# Shaping a minibinder against a limonene-1,2-epoxide hydrolase domain

The target was a limonene-1,2-epoxide hydrolase domain-containing protein from Pseudomonadota, possibly a single domain of it.

Target sequence: MTYNIQLTREFIAAWEDKNLDKILAMMSENCVYHNIPLPVMEGHDKIREFIAPVLEMSQRIVWDIHYIAEDDANSVFTERTDKFLINEKWVELPVCGIMTFEKGLITHWRDYFDLMTFEDAMKAAHS

Starting minibinder, 79 residues: MTLEELEELGKKIDPNDAEGLDRYYEALVDLIDELQEEADRYKREGDLERAEAVLEARREAVQVSIGAFVALYKAKRNQ

Computed backbone of the complex, before any changes:
Amino acid sequence: MTYNIQLTREFIAAWEDKNLDKILAMMSENCVYHNIPLPVMEGHDKIREFIAPVLEMSQRIVWDIHYIAEDDANSVFTERTDKFLINEKWVELPVCGIMTFEKGLITHWRDYFDLMTFEDAMKAAHS
Amino acid sequence: MTLEELEELGKKIDPNDAEGLDRYYEALVDLIDELQEEADRYKREGDLERAEAVLEARREAVQVSIGAFVALYKAKRNQ
């Protein structure tokens, strides 16, 4: 297991622990976080604005890693099912994510997923 | 109604007004569906440039709807 793969597993564990401070501490000050179907977010303030509500409304978070690998340029690739318990309902989203590391911090995080699947999950959790 | 107009209305809704926030979220969902239909029409007509512009607006509307969903959750929790 590479150091960056270990950091990636720790980052995902921080999400499952709903530990906002740890999540941000693992991201560089000017980290670029991009949920590809949605607008890009840059920097801790913008990222906090997005992440904090997600953690607050999630009663539990379980991110199942199916595959994990690192390239030769300090990018870690994960294929996951991201599960959130919201309004007593499990919301599940298949995701392929890429986290690029520099000096032990995430500098770029891109998550690829189907936007319609996400929208349907939100509608289901709303009713 | 445009996304900009909906956002301005959303800013005026009392954070504890769960019924108002629910109507706001539903209006955003309706706008998202309308934008999808519009983009699909442009694609069938072969106007891919306009279709992409509409899909960009749709993506922005989805982002706003996430905020509305969270606001509604908070209003219901405080009841």

The site offered a nonpolar surface, including Leu38, Phe50, Met57 and Phe118, along with the polar side chains of Glu56, Glu119, Lys123 and His126. The binder laid helix 3 across this surface, while its helix 2 met target Lys123 and His126. All structures and binding effects here were model predictions, and experiments might show otherwise.

## Helix 3 near target Pro37 and Glu119

The first step was R58H/R59Y. Binder Arg58 had formed a salt bridge with target Glu119, and Arg59 had rested against target Pro37. With these replacements, the predicted interaction was far weaker than at the start. His58 and Tyr59 lay against target Met116 and Leu115, respectively, which probably did not make up for the lost charge pair.

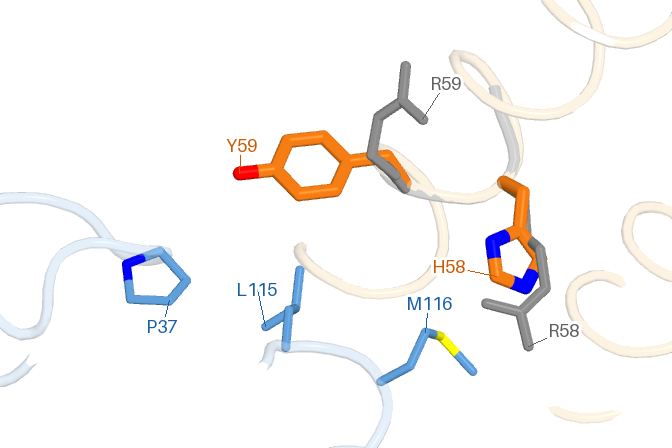
R58H/R59Y near target Pro37, Leu115 and Met116, with the old binder overlaid on the new pose, old side chains gray, new ones orange and target residues blue. Each close-up shows one of several predicted models, with close polar atoms joined by dashes; only those that persist from model to model count as bonds in the text.

V62H/Q63Y changed a valine nestled against target Leu38, Leu115 and Glu119, and a glutamine that grazed target Leu38, Pro39 and Phe50. It was predicted to leave a much poorer binder. The binder could not be placed reliably, perhaps because a larger, polar histidine fitted badly in the valine's mostly nonpolar niche.

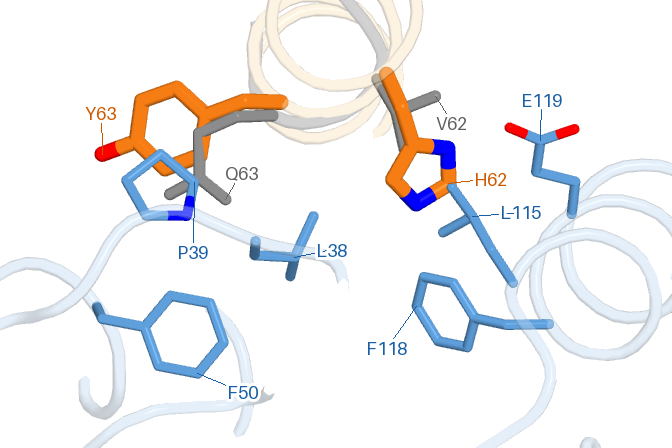
V62H/Q63Y among target Leu38, Pro39, Phe50, Leu115 and Glu119.

## Around target His126

In Y25F/K76T, both old residues faced target His126, the tyrosine leaning on it and the lysine only brushing it. The predicted binding outlook was strongly negative. No dependable bound structure emerged, so contacts could not explain the result.

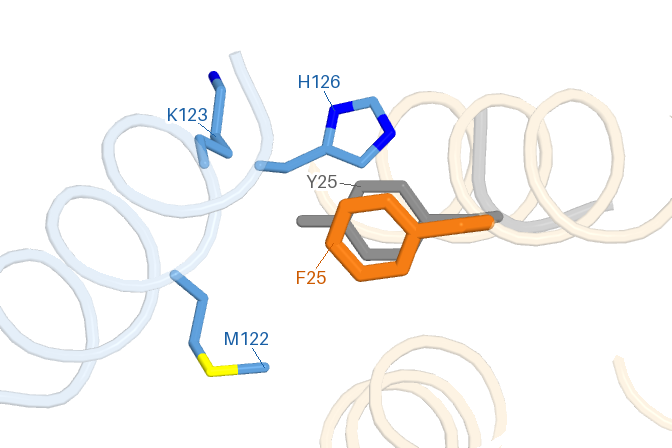
Y25F beside target Met122, Lys123 and His126.

Next came D22N/E26S. Binder Asp22 had hydrogen-bonded to target His126, which binder Glu26 scarcely reached. The modelled interaction was weaker than that of the starting design. Asn22 kept the hydrogen bond and Ser26 stayed marginal, so the cost may have come from removing negative charge near target Lys123 and His126.

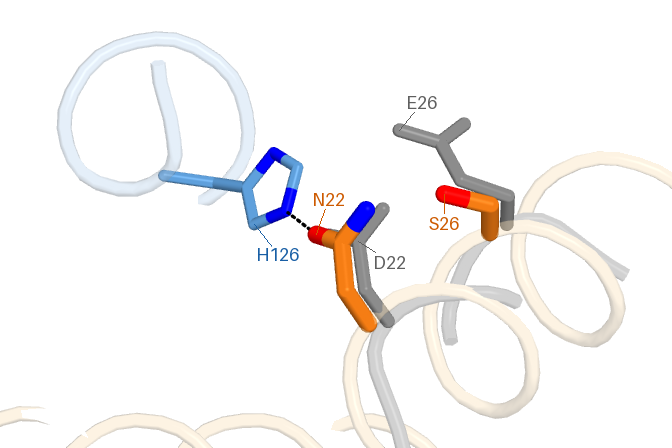
D22N/E26S beside target His126.

## Along helix 3, from target Pro39 to Asn87

Y73L/R77P replaced a tyrosine lying against target Met57 and Asn87, and an arginine with no lasting partner. It was predicted to give a poorer binder. Leu73 retained target Met57 but not Asn87, and Pro77 made no steady contact. The shorter reach of leucine, or proline's tendency to disturb helices, could have been responsible.

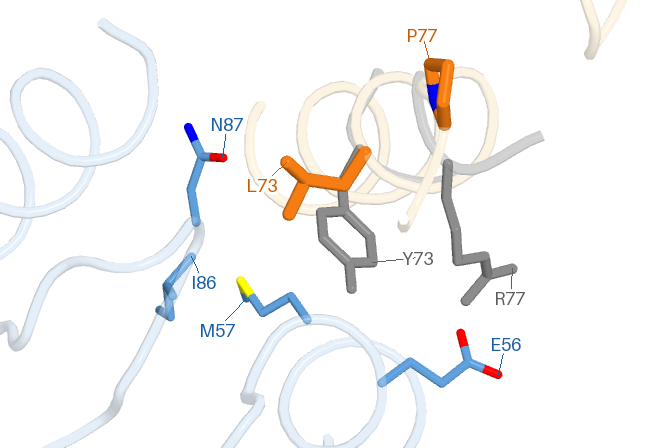
Y73L/R77P near target Glu56, Met57, Ile86 and Asn87.

Q63K/R77L altered the same free arginine and the glutamine at the edge of target Leu38, Pro39 and Phe50. The computed outlook for binding was markedly negative. The bound arrangement was uncertain, although a positive charge at binder position 63 would plausibly have been unwelcome on that nonpolar patch.

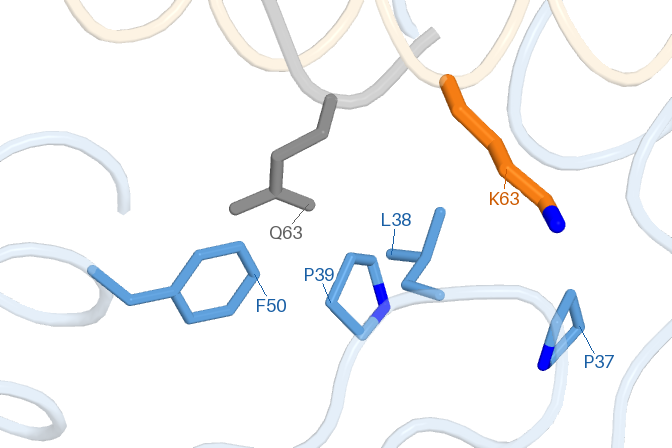
Q63K near target Pro37, Leu38, Pro39 and Phe50.

E7L/V70G changed a helix 1 glutamate without a steady target contact and a valine pressed against target Pro53 and Met57. The predicted interaction was stronger, and this became the best design so far. Leu7 found no partner and Gly70 only skimmed the target, but binder Gln63 gained target Phe50 and a hydrogen bond to the backbone of Pro39. Removing the valine may have let the helix settle differently, though neither replacement was tested alone.

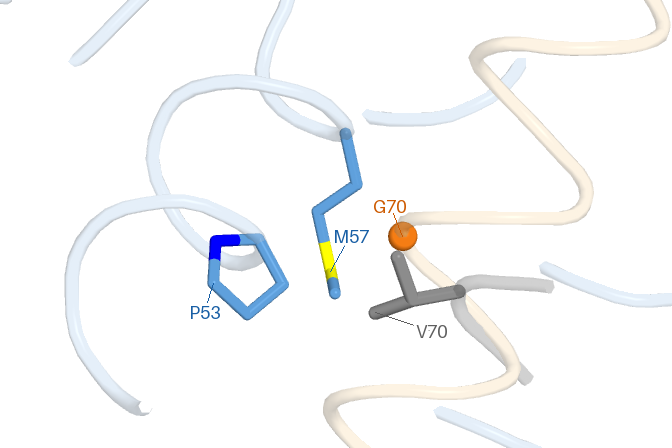
V70G facing target Pro53 and Met57.

## The target surface from Glu119 to His126

Building on E7L/V70G, Y25N/R58K replaced the tyrosine against target His126 and the arginine paired with target Glu119. It was expected to leave a poorer binder. Both new residues kept those contacts, while binder Glu26 slipped off target His126 and binder Phe69 off target Ile86. Preserving the charge pair was apparently not enough.

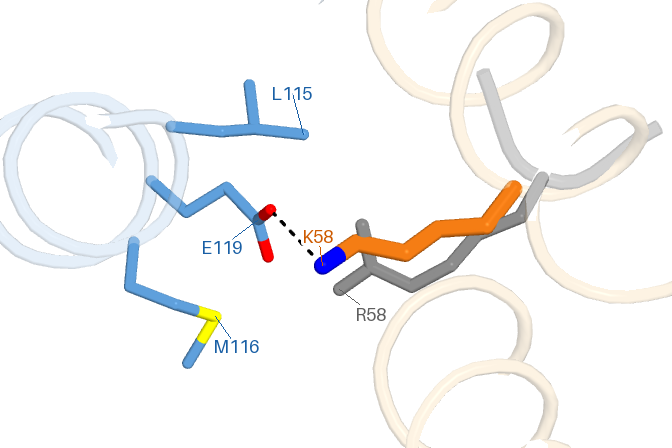
R58K near target Leu115, Met116 and Glu119.

Before D33E/F69I, binder Asp33 had formed a salt bridge with target Lys123, and Phe69 had sat among target Met57, Ile86, Met122 and His126. The predicted binding outlook was roughly neutral, and the pair was not kept. Glu33 preserved the bridge. Ile69 lost target Ile86, but binder Tyr73 picked it up, possibly compensating.

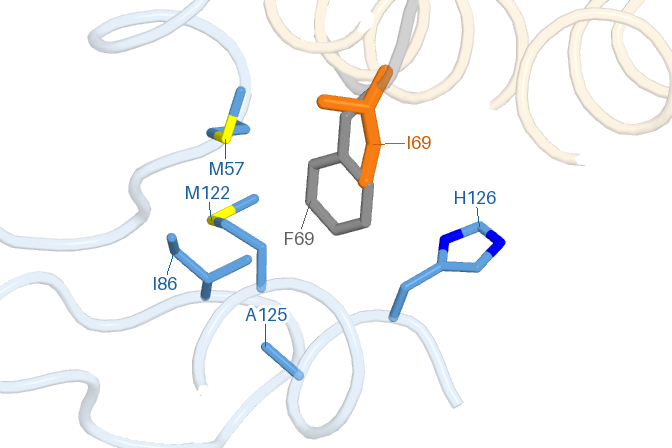
F69I among target Met57, Ile86, Met122, Ala125 and His126.

D33T/L72T changed that same aspartate and a leucine that brushed target His126. The modelled interaction about matched that of the best design so far, which stayed in place. Neither threonine held a steady contact, suggesting that the bridge to target Lys123 contributed little.

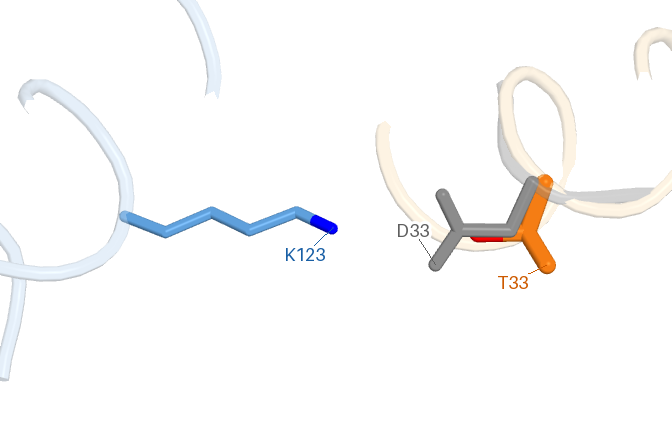
D33T beside target Lys123.

R58Y/F69L returned to the arginine paired with target Glu119 and the ring lying between target Met57 and His126. It was predicted to make the binder poorer. Tyr58 traded the salt bridge for target Leu115, and Leu69 lost target Ile86 and Met122. Because binder position 69 had already tolerated a smaller residue, the missing bridge seemed the likelier cause.

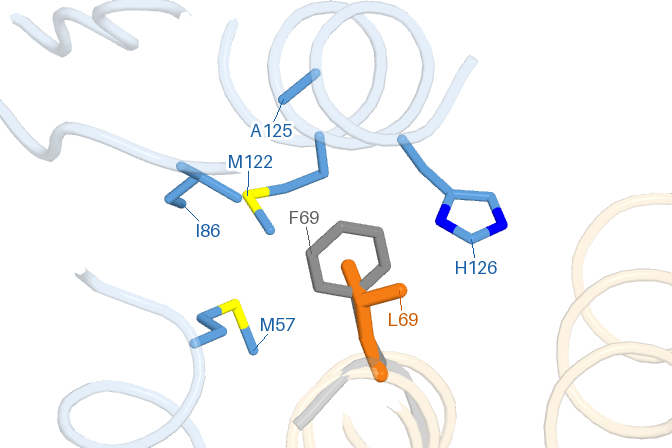
F69L among target Met57, Ile86, Met122, Ala125 and His126.

## Target Met57 and the Pro37 to Met41 loop

G70I/Y73L replaced the glycine skimming target Pro53, Glu56 and Met57, and the tyrosine resting on target Met57. The computed interaction was far weaker. Ile70 touched target Pro53 and Met57, and Leu73 kept Met57, but binder Gln63 lost its backbone hydrogen bond. Bulk at position 70 may have shifted the helix, though Y73L could have shared the blame.

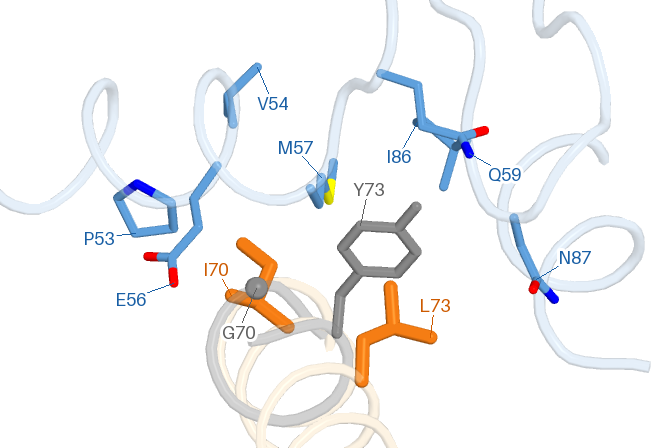
G70I/Y73L near target Pro53, Glu56, Met57, Ile86 and Asn87.

The next step was Q63Y/F69S. Binder Gln63 had touched target Pro39 and Phe50 and bonded to the Pro39 backbone, while Phe69 had spanned target Met57, Ile86, Met122 and His126. The predicted binding outlook was positive, and both replacements were carried forward. Tyr63 kept the packing without the hydrogen bond, its ring perhaps suiting the nonpolar patch. Ser69 retained only target Met57, but binder Tyr73 gained target Ile86 and Asn87, and binder Glu26 hydrogen-bonded to target His126.

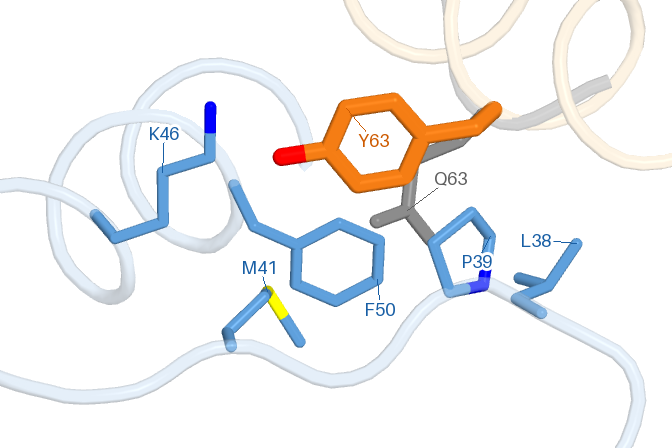
Q63Y near target Leu38, Pro39, Met41 and Phe50.

R59K/Y63M changed an arginine that by then only grazed target Pro37, Leu38 and Pro39, and the tyrosine on target Pro39 and Phe50. It was predicted to give a better binder and became the best design so far. Lys59 lay against both prolines, while Met63 reached target Leu38, Pro39, Met41 and Phe50. These flexible side chains probably followed the loop more closely, although their separate shares were unknown.

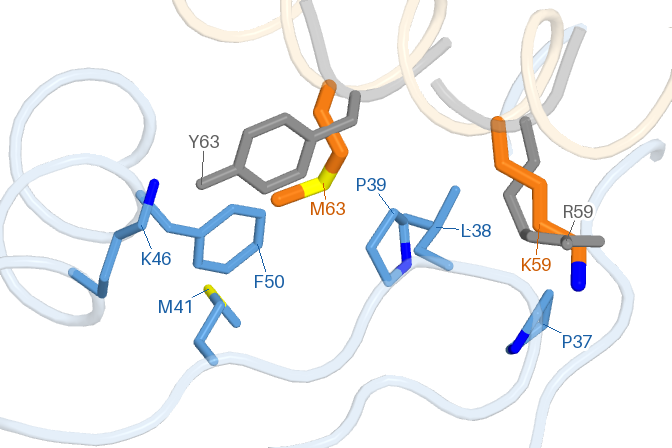
R59K/Y63M near target Pro37, Leu38, Pro39, Met41 and Phe50.

## Target Lys123, Glu56 and Phe50

V29Y/K74R replaced a valine against target Lys123 and a lysine against target Glu56. The modelled binding outlook was negative. Both contacts survived, and Arg74 added a salt bridge to target Glu56. However, binder Glu26 lost its hydrogen bond, Asp33 its salt bridge and Met63 its contact with target Leu38. The bulky Tyr29 may have nudged the binder out of position.

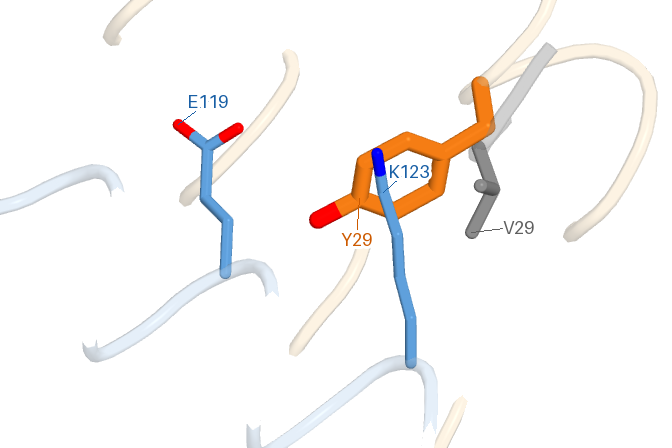
V29Y beside target Glu119 and Lys123.

M63Q/R77K changed the methionine spread over target Leu38, Pro39, Met41 and Phe50, and an arginine now holding target Glu56 by a salt bridge and a backbone hydrogen bond. The predicted interaction was weaker than that of the best design so far. Gln63 lost target Leu38 and Met41, and Lys77 hardly reached target Glu56. Either loss could have explained the decline.

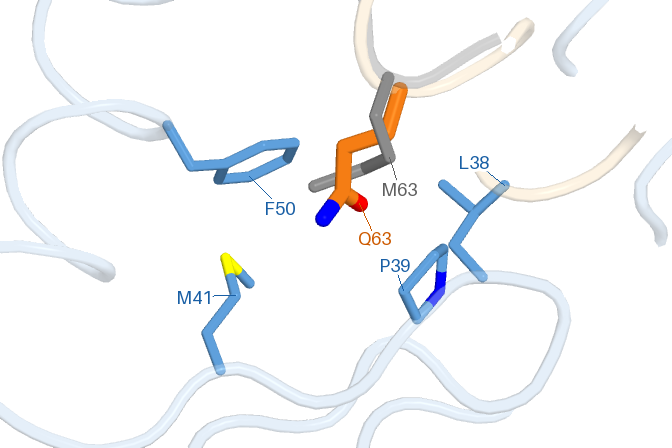
M63Q near target Leu38, Pro39, Met41 and Phe50.

## The whole interface

The best design overall carried E7L/R59K/Q63M/F69S/V70G. It was predicted to bind far better than the start, with a confidently modelled interface.

Final sequence: MTLEELLELGKKIDPNDAEGLDRYYEALVDLIDELQEEADRYKREGDLERAEAVLEARKEAVMVSIGASGALYKAKRNQ

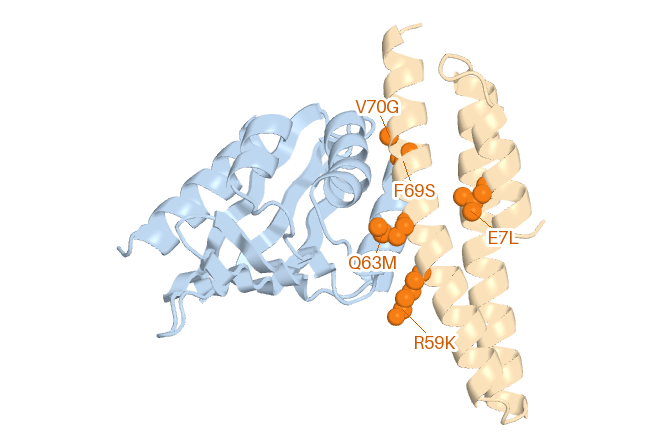
The final complex, with the target pale blue, the binder pale orange and side chains that differ from the start as orange spheres.

Since replacements came in pairs, lessons about single positions remained inferences. On binder helix 3, the predictions favored a flexible nonpolar residue at 63 for the target patch around Pro39 and Phe50, supported by Lys59, Val62 and Ile66. They favored small residues at 69 and 70 opposite target Met57, tyrosine at 73 reaching target Ile86 and Asn87, and arginines at 58 and 77 for target Glu119 and Glu56.

On binder helix 2, they favored keeping Asp22, Tyr25 and Glu26 around target His126, whereas the salt bridge from position 33 appeared dispensable. They argued against bulk at binder positions 29 and 70, histidine at 62, lysine at 63 and leucine at 73.